Scientist: The starting design is a 67-residue minibinder against MobC, a plasmid mobilization relaxosome protein from Bacteroidales.

Target: MRRYNSRPSKGRPKLPAEERKSIVVPVKYDLDKYEIMMNKAIVAGLNRSEYIRQASIHCTVTERLKPKDVKAIRDLQGIAENLNRIAKFCSSILNRGSTNENLVQLFRDIYECRDFILSLIKTYRNTPDSI

Starting design: DENEKNAKKADKLADESDKIIADALKKLKAASNGEEGATFDNDDKEKVFKKLFKILEKVVEIFVKAL

Predicted complex (target, then binder):
């Protein structure tokens, strides 16, 4: 009956070529960001290289605006334009008086802004964050 | 006069809405860039639009009462 060498601190098999960590990607950090990364590796109980591999493989990078974020910015900017126009229109009428045509236009602007804001409240209430 | 005071109140409400929107955009961009601790989910967006709706209501109230 044969026995394997049972020394517990030696004899780890080499990984197959497709499983070896052979590809090098140089990455530059500034000092502040390097310290953040190293602290996270220490807290995770991982060496630097293993932390970087696990974080990069499992992390979702959000470096560009998502379509939902572009829409939110557009919606906010549209309300800003509408509210400023309405307030200036109100101020002009209060300071200089009004015509029937100006009052009709002001109330149309108010109703359009109201309907727009209400539609946005409904949209964001009903839209899942994960999409 | 009274109308001038009310026009200034409407202008101040527009300025308040600009500040609310600027703060919301700052939070949205920080969350989109992955800044630590920064979030701006749809509950946050809904709250911002509710605040803007209240500002619109206040502007209309000032104007109607001034008539």
């Amino acid at each position: 009956m044969r026995r394997y060498n049972s020394r517990p601190s030696k004899g780890r098999p080499k990984l197959p070529a497709e499983e070896r960590k052979s590809i090098v990607v140089p990455v530059k950090y500034d000092l502040d960001k390097y310290e953040i990364m190293m602290n996270k590796a220490i807290v995770a109980g991982l060496n630097r290289s293993e932390y970087i591999r696990q974080a990069s493989i499992h992390c979702t990078v959000t470096e560009r605006l998502k379509p939902k974020d572009v829409k939110a910015i557009r919606d906010l900017q549209g309300i800003a334009e509408n509210l400023n126009r309405i307030a200036k229109f109100c101020s002009s009428i209060l300071n200089r008086g009004s015509t029937n045509e100006n009052l009709v236009q002001l109330f149309r602007d108010i109703y359009e802004c109201r309907d727009f804001i209400l539609s946005l409240i409904k949209t964001y209430r009903n839209t899942p964050d994960s999409i | 006069d009274e109308n001038e005071k009310n026009a200034k109140k409407a202008d101040k409400l527009a300025d308040e809405s600009d500040k609310i929107i600027a703060d919301a955009l700052k939070k949205l961009k920080a969350a989109s860039n992955g800044e630590e601790g920064a979030t701006f989910d749809n509950d946050d967006k809904e709250k911002v639009f509710k605040k803007l709706f209240k500002i619109l209501e206040k502007v209309v109230e000032i104007f109607v009462k001034a008539l």

How does it sit?

Colleague: Two binder helices lie against a largely helical site. The first mixes hydrophobic packing with hydrogen bonds to the target's Asp69, Asn84 and Ser91. The second lays Phe49, Leu52, Phe53, Leu56, Val60 and Phe63 along a hydrophobic stretch. All structures here are generated by a model, and binding effects are predicted from them, not measured.

Scientist: What happens with leucine in place of Asn3 and tryptophan in place of Ser17?

Colleague: Predicted affinity decreases sharply, and the variant has no reliable placement. In the first helix, Asn3 hydrogen-bonds to the backbone of the target's Leu94, which a leucine side chain cannot do. Ser17 only grazes the target's Leu83, so tryptophan may lack room.

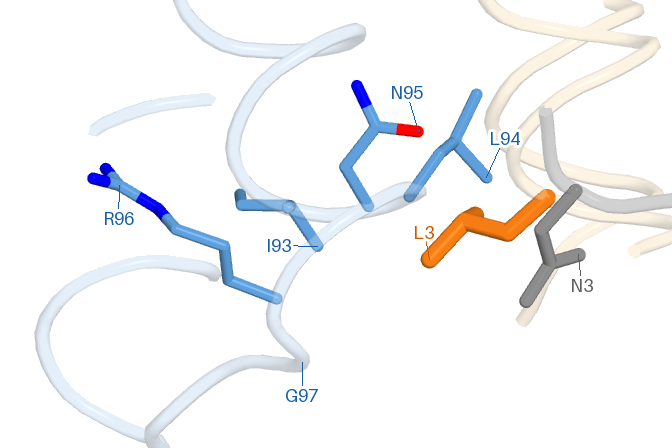
Leucine in place of Asn3, overlaid on the earlier pose near Leu94 and Asn95, with the old side chain gray, the new one orange and target residues blue. Throughout, dashed lines are the polar contacts of just the one model drawn; some don't hold up in repeat predictions, and the text doesn't count them.

Scientist: And phenylalanine in place of Lys45, with valine in place of Phe49?

Colleague: That is predicted to be damaging, and the pose becomes uncertain. Lys45 rests on the target's Ala72 and Tyr124, while Phe49 spans its Leu76, Ile79, Leu120, Ile121 and Tyr124. Valine may be too short for that patch.

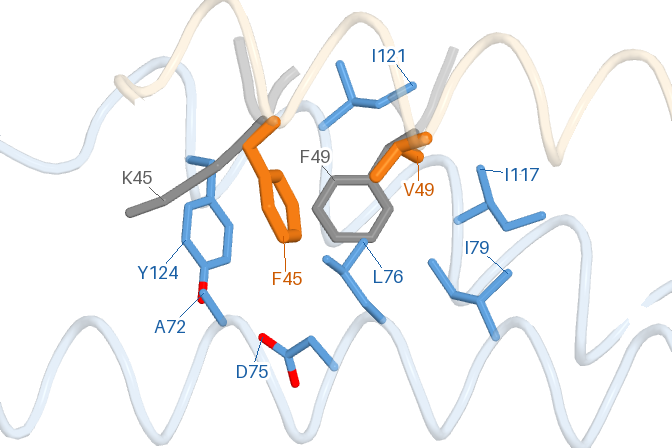
Phenylalanine in place of Lys45 and valine in place of Phe49, with the target's Ala72, Leu76 and Tyr124.

Scientist: What about asparagine in place of Phe49 and isoleucine in place of Leu56?

Colleague: Predicted affinity decreases steeply, with no dependable pose. Asparagine brings a polar group to that same greasy patch, and isoleucine's branching may disturb the fit Leu56 has against the target's Leu83, Cys113 and Arg114.

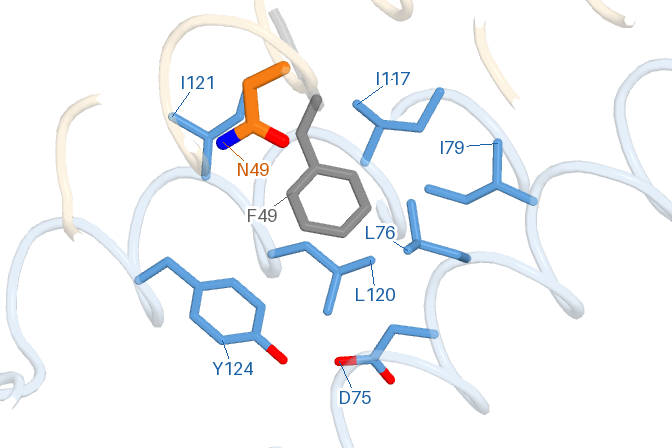
Asparagine in place of Phe49, overlaid on the earlier pose beside the target's Leu76, Ile79 and Ile121.

Scientist: Glycine in place of Ala7, and phenylalanine in place of Asn42?

Colleague: These are predicted to be very damaging, leaving the binding mode unresolved. Ala7 touches the target's Ser91 and Leu94, and glycine tends to loosen helices. Asn42, early in the second helix, hydrogen-bonds to the target's loop at Thr127 and Asp129. A phenyl ring cannot make such bonds.

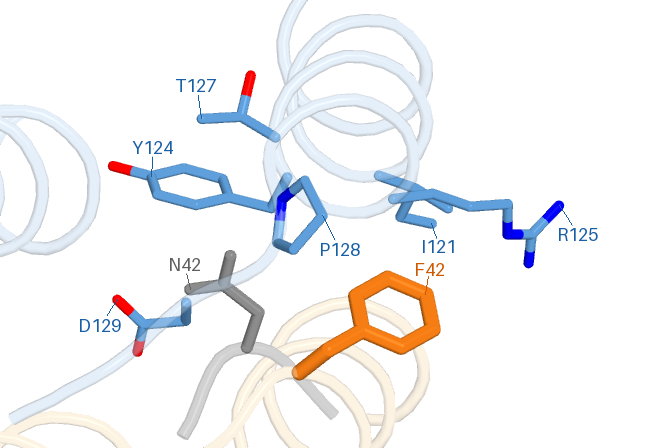
Phenylalanine in place of Asn42, with the target's Tyr124, Thr127 and Asp129.

Scientist: How about lysine in place of Asn33 and leucine in place of Phe49?

Colleague: Predicted affinity increases greatly, and this becomes the parent sequence. Asn33, late in the first helix, has no stable contact, whereas lysine reaches the target's Leu65. Leu49 gives up the target's Leu76 and Ile79, keeps Leu120, Ile121 and Tyr124, and adds Ile117. It may seat the helix better, though either mutation could be responsible.

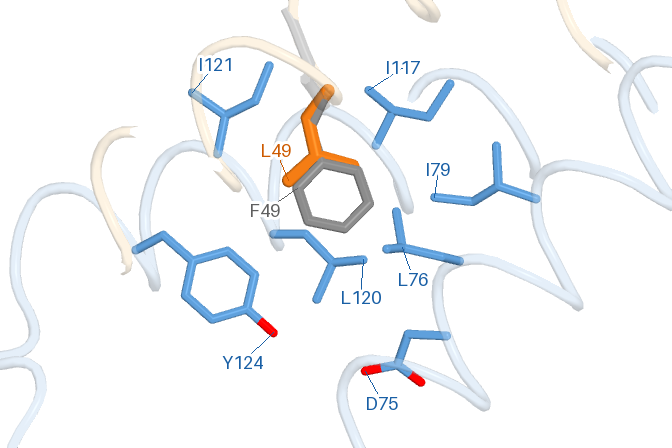
Leucine in place of Phe49, with the target's Ile117, Leu120, Ile121 and Tyr124.

Scientist: Take glutamate in place of Ser32, aspartate in place of Asn42 and valine in place of Phe63.

Colleague: The trio is predicted to be severely damaging. Glu32 loses serine's hydrogen bonds to the target's Asp69 and Lys66 backbone, and Asp42 loses those to Thr127 and Asp129. Both put negative charge near target aspartates. The smaller Val63 no longer reaches the target's Ile93, Leu94 or Leu103.

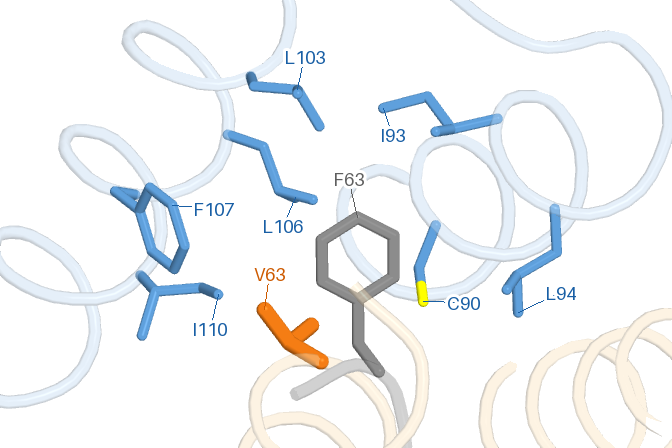
Valine in place of Phe63, with the target's Cys90, Ile93, Leu94 and Phe107.

Scientist: Arginine in place of Leu52, with isoleucine in place of Val60?

Colleague: Predicted affinity decreases heavily, and no trustworthy pose emerges. Leu52 sits against the target's Ile79 and Leu83, where burying a charge is probably costly. Val60 meets the target's Ile110, and extra bulk might crowd it.

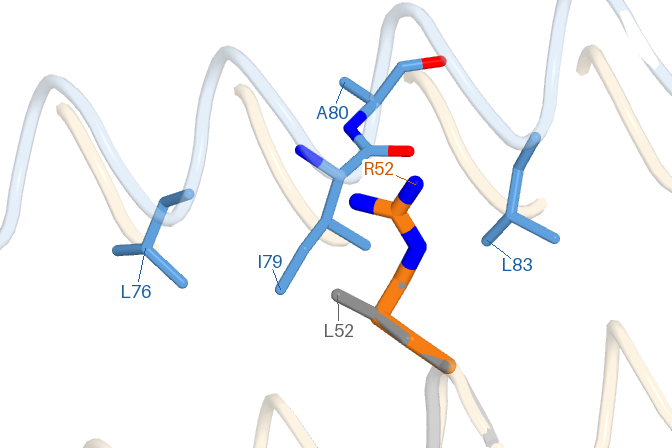
Arginine in place of Leu52, with the target's Ile79 and Leu83.

Scientist: What of arginine in place of Asn3, and glutamine in place of both Lys45 and Phe53?

Colleague: They are predicted to be highly damaging, with the placement in doubt. In the parent sequence, Asn3 touches the target's Leu94, Lys45 forms a salt bridge with its Asp69, and Phe53 covers its Arg114, Ile117 and Leu118. The glutamines remove a charge and a hydrophobic surface, and either could matter.

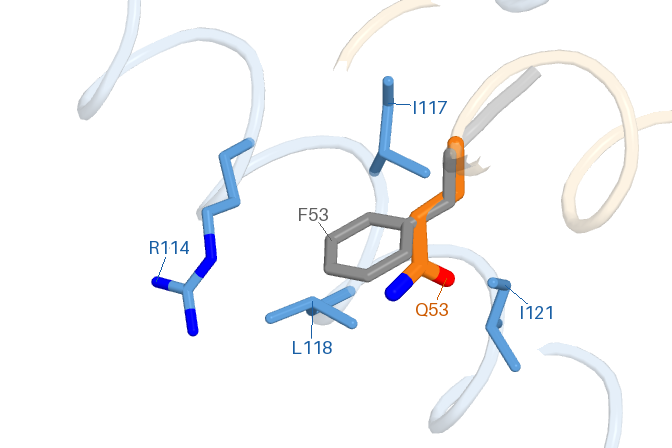
Glutamine in place of Phe53, with the target's Arg114, Ile117 and Leu118.

Scientist: And serine in place of Thr39, with leucine in place of Phe53?

Colleague: This variant is predicted to be advantageous and becomes the parent sequence. Loop position 39 makes no lasting contact either way. Leu53 stays on the target's Ile117 and Leu118 but leaves Arg114. A ring seems unnecessary here, though the contacts don't explain the gain.

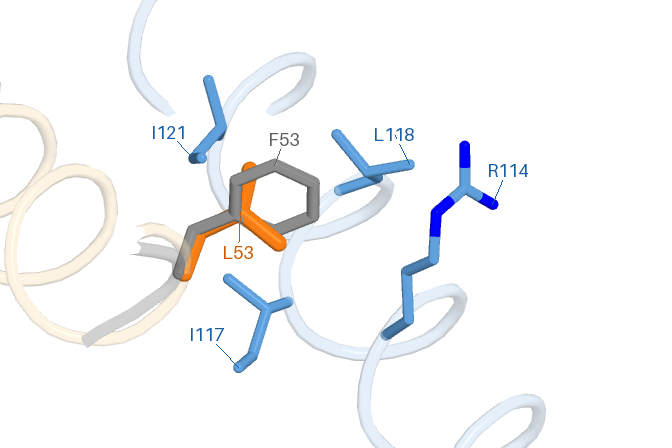
Leucine in place of Phe53, with the target's Arg114, Ile117 and Leu118.

Scientist: Suppose we have arginine in place of Lys33 and phenylalanine in place of Leu49.

Colleague: Predicted affinity decreases sharply. Lys33 lies against the target's Glu63 and Leu65; arginine forms a salt bridge with the former but leaves the latter. Phe49 trades the target's Ile117 for Leu76 and Ile79, and binder Ser32 loses its bond to the target's Lys66 backbone, suggesting a less favorable seating.

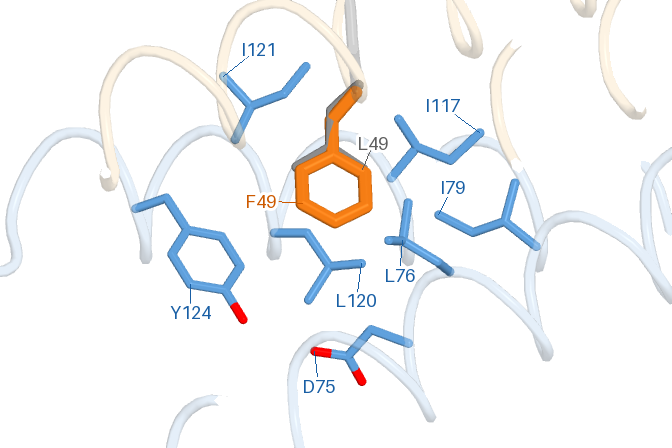
Phenylalanine in place of Leu49, with the target's Leu76, Ile79 and Ile117.

Scientist: Methionine in place of Ile21, and glutamine in place of Glu46?

Colleague: The pair is predicted to be damaging. Met21 keeps isoleucine's contacts with the target's Leu76 and Ala80. Gln46 loses the salt bridge to the target's Arg125, and several first-helix contacts slip, so the cause is unclear.

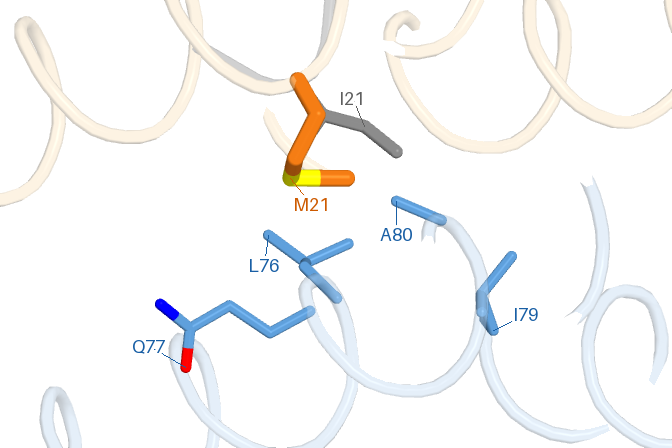
Methionine in place of Ile21, with the target's Leu76 and Ala80.

Scientist: What about isoleucine in place of Leu49 and glutamine in place of Lys50?

Colleague: Predicted affinity decreases. Ile49 keeps leucine's partners and adds the target's Leu76, while Gln50 removes a positive charge near the target's Arg125 and touches Ile121. Binder Leu53 loses the target's Leu118, however, so isoleucine's shape may shift the helix.

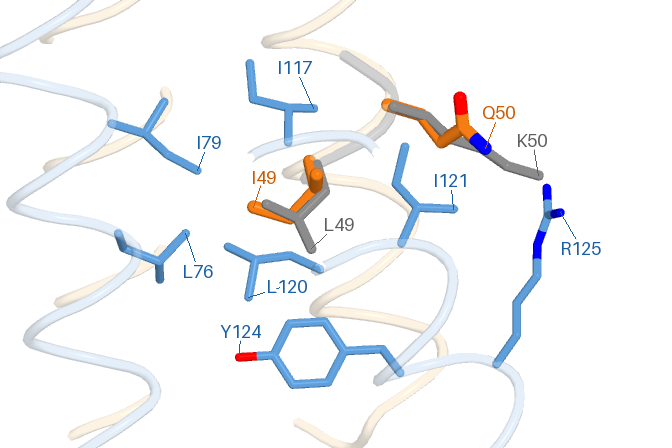
Isoleucine in place of Leu49 and glutamine in place of Lys50, with the target's Leu76, Ile121 and Arg125.

Scientist: Lysine in place of Ala10, with glutamate in place of both Asp11 and Asp18?

Colleague: This is predicted to be damaging. Lys10 reaches the target's Cys90, but Glu11 loses aspartate's faint contacts with the target's Ala87 and Ser91, and Glu18 loses the hydrogen bond to Asn84. The shorter acids may fit this first-helix face better.

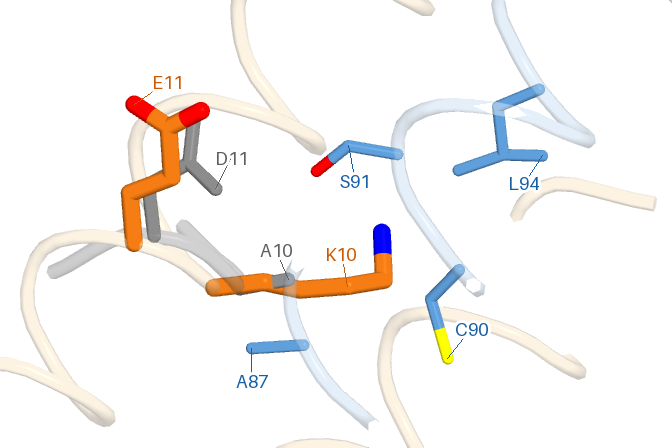
Lysine in place of Ala10 and glutamate in place of Asp11, with the target's Ala87, Cys90 and Ser91.

Scientist: Aspartate in place of Asn6, alanine in place of Lys50 and tyrosine in place of Phe63?

Colleague: There is a large decrease in predicted affinity. Position 6 still only brushes the target's Leu94, and Ala50 hardly meets its Ile121. Tyr63 keeps most of phenylalanine's partners but loses Leu94. Its hydroxyl may be poorly accommodated in that nonpolar pocket.

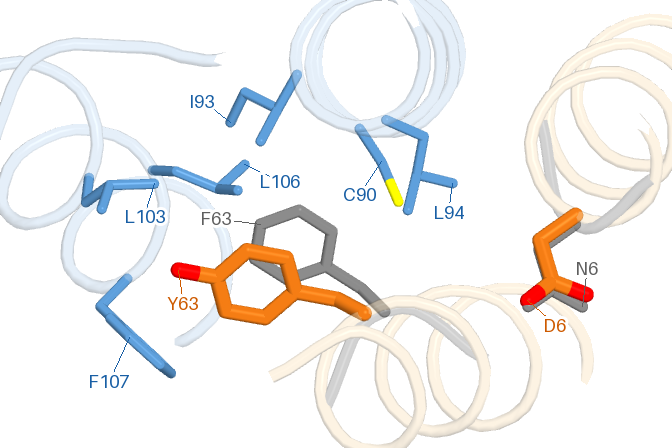
Aspartate in place of Asn6 and tyrosine in place of Phe63, with the target's Leu94, Leu103 and Phe107.

Scientist: How about arginine in place of Glu4 and lysine in place of Glu46?

Colleague: Both together are predicted to be tolerated, with little change, so the parent sequence stays. Position 4 skims the target's Asn95 either way. Lys46 still lies against the target's Arg125 without the salt bridge. That bridge seems dispensable, or is offset by a new one between binder Asp11 and the target's Lys88.

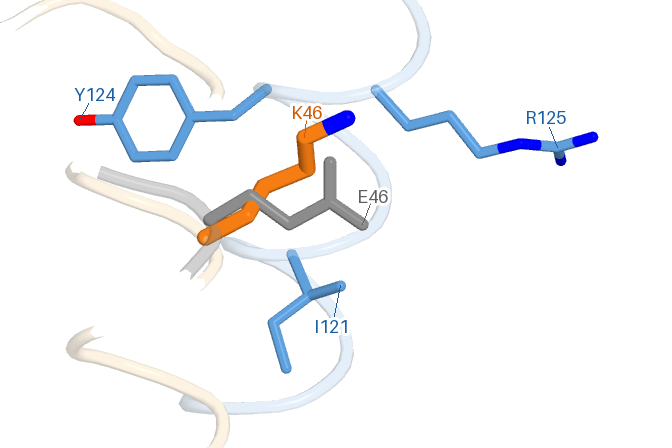
Lysine in place of Glu46, with the target's Tyr124 and Arg125.

Scientist: And asparagine in place of Lys33, with phenylalanine in place of Leu49?

Colleague: Restoring those starting residues is predicted to be very damaging. Asn33 leaves the target's Leu65 and scarcely reaches its Glu63. Phe49 again swaps the target's Ile117 for Leu76 and Ile79, and binder Ser32 again loses its bond to the target's Lys66. This supports Lys33 and Leu49 as a pair without separating them.

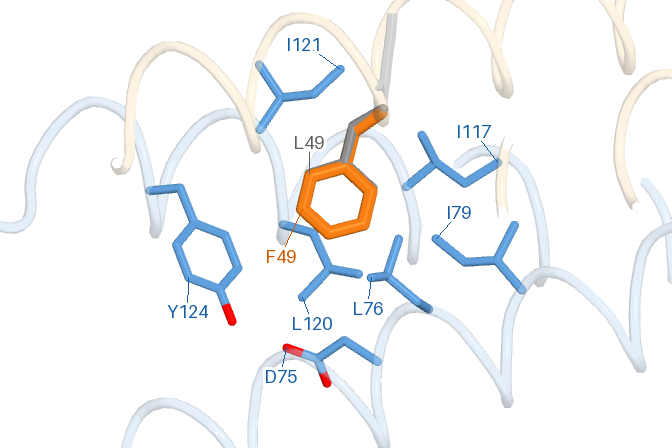
Phenylalanine in place of Leu49, with the target's Leu76, Ile79 and Tyr124.

Scientist: Threonine in place of Ile21, alanine in place of Lys29 and aspartate in place of Lys50?

Colleague: They are predicted to be tolerated, with no clear gain, and are not carried forward. Thr21 keeps the target's Ala80 but loses Leu76, and Ala29 loses the target's Ile73. Asp50 removes the like charge near the target's Arg125, which might compensate, as might a salt bridge from binder Lys45 to the target's Asp69.

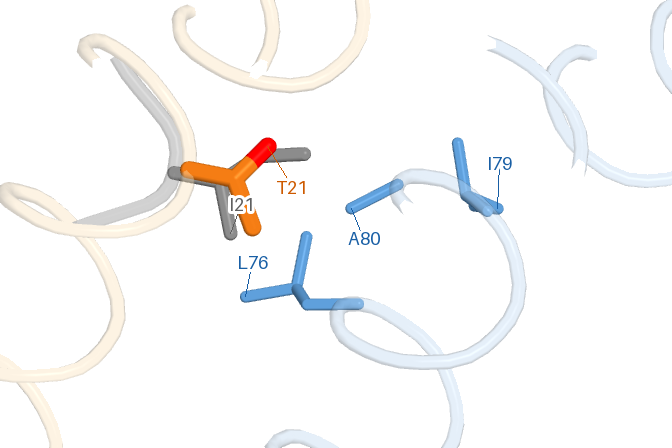
Threonine in place of Ile21, with the target's Leu76 and Ala80.

Scientist: What about isoleucine in place of Ala10, lysine in place of Glu16 and methionine in place of Val59?

Colleague: Predicted affinity increases, making this the parent sequence. Ala10 and Val59, on different helices, barely reach the target. Ile10 now packs against its Ala87 and Cys90, and Met59 against Ala87, plausibly filling spare room. Position 16 has no persistent contact before or after.

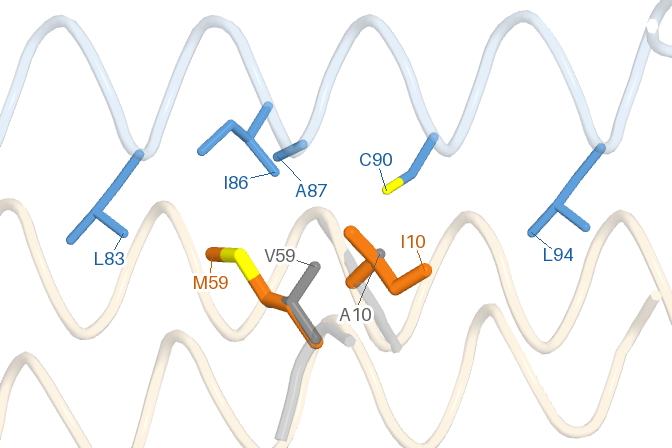
Isoleucine in place of Ala10 and methionine in place of Val59, with the target's Ala87 and Cys90.

Scientist: Which design comes out best overall?

Colleague: That one, with predicted affinity far above the start and a confidently modelled interface. It carries Ile10, Lys16, Lys33, Ser39, Leu49, Leu53 and Met59.

Final design: DENEKNAKKIDKLADKSDKIIADALKKLKAASKGEEGASFDNDDKEKVLKKLLKILEKMVEIFVKAL

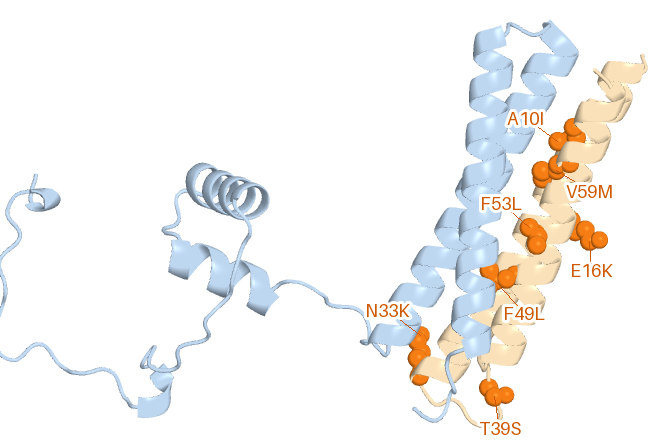
The final complex, with the target pale blue, the binder pale orange and side chains that differ from the start as orange spheres.

Scientist: So what does this target want from a binder?

Colleague: The mutations come in groups, so individual preferences are inferences. The predictions favor a hydrophobic second helix, with leucines at binder positions 49, 52, 53 and 56, valine at 60, and phenylalanine at 63 in the target's pocket around Cys90 and Phe107. They also favor larger nonpolar side chains at 10 and 59, beside the target's Ala87.

Around that core, they favor Lys33 alongside Leu49, Lys45 near the target's Asp69, and short hydrogen-bonding residues at binder positions 3, 11, 18, 32 and 42. Charge at 46 and 50 appears more flexible. They argue against polar groups in the hydrophobic core, acids at 32 and 42, valine or tyrosine at 63, and phenylalanine at 49.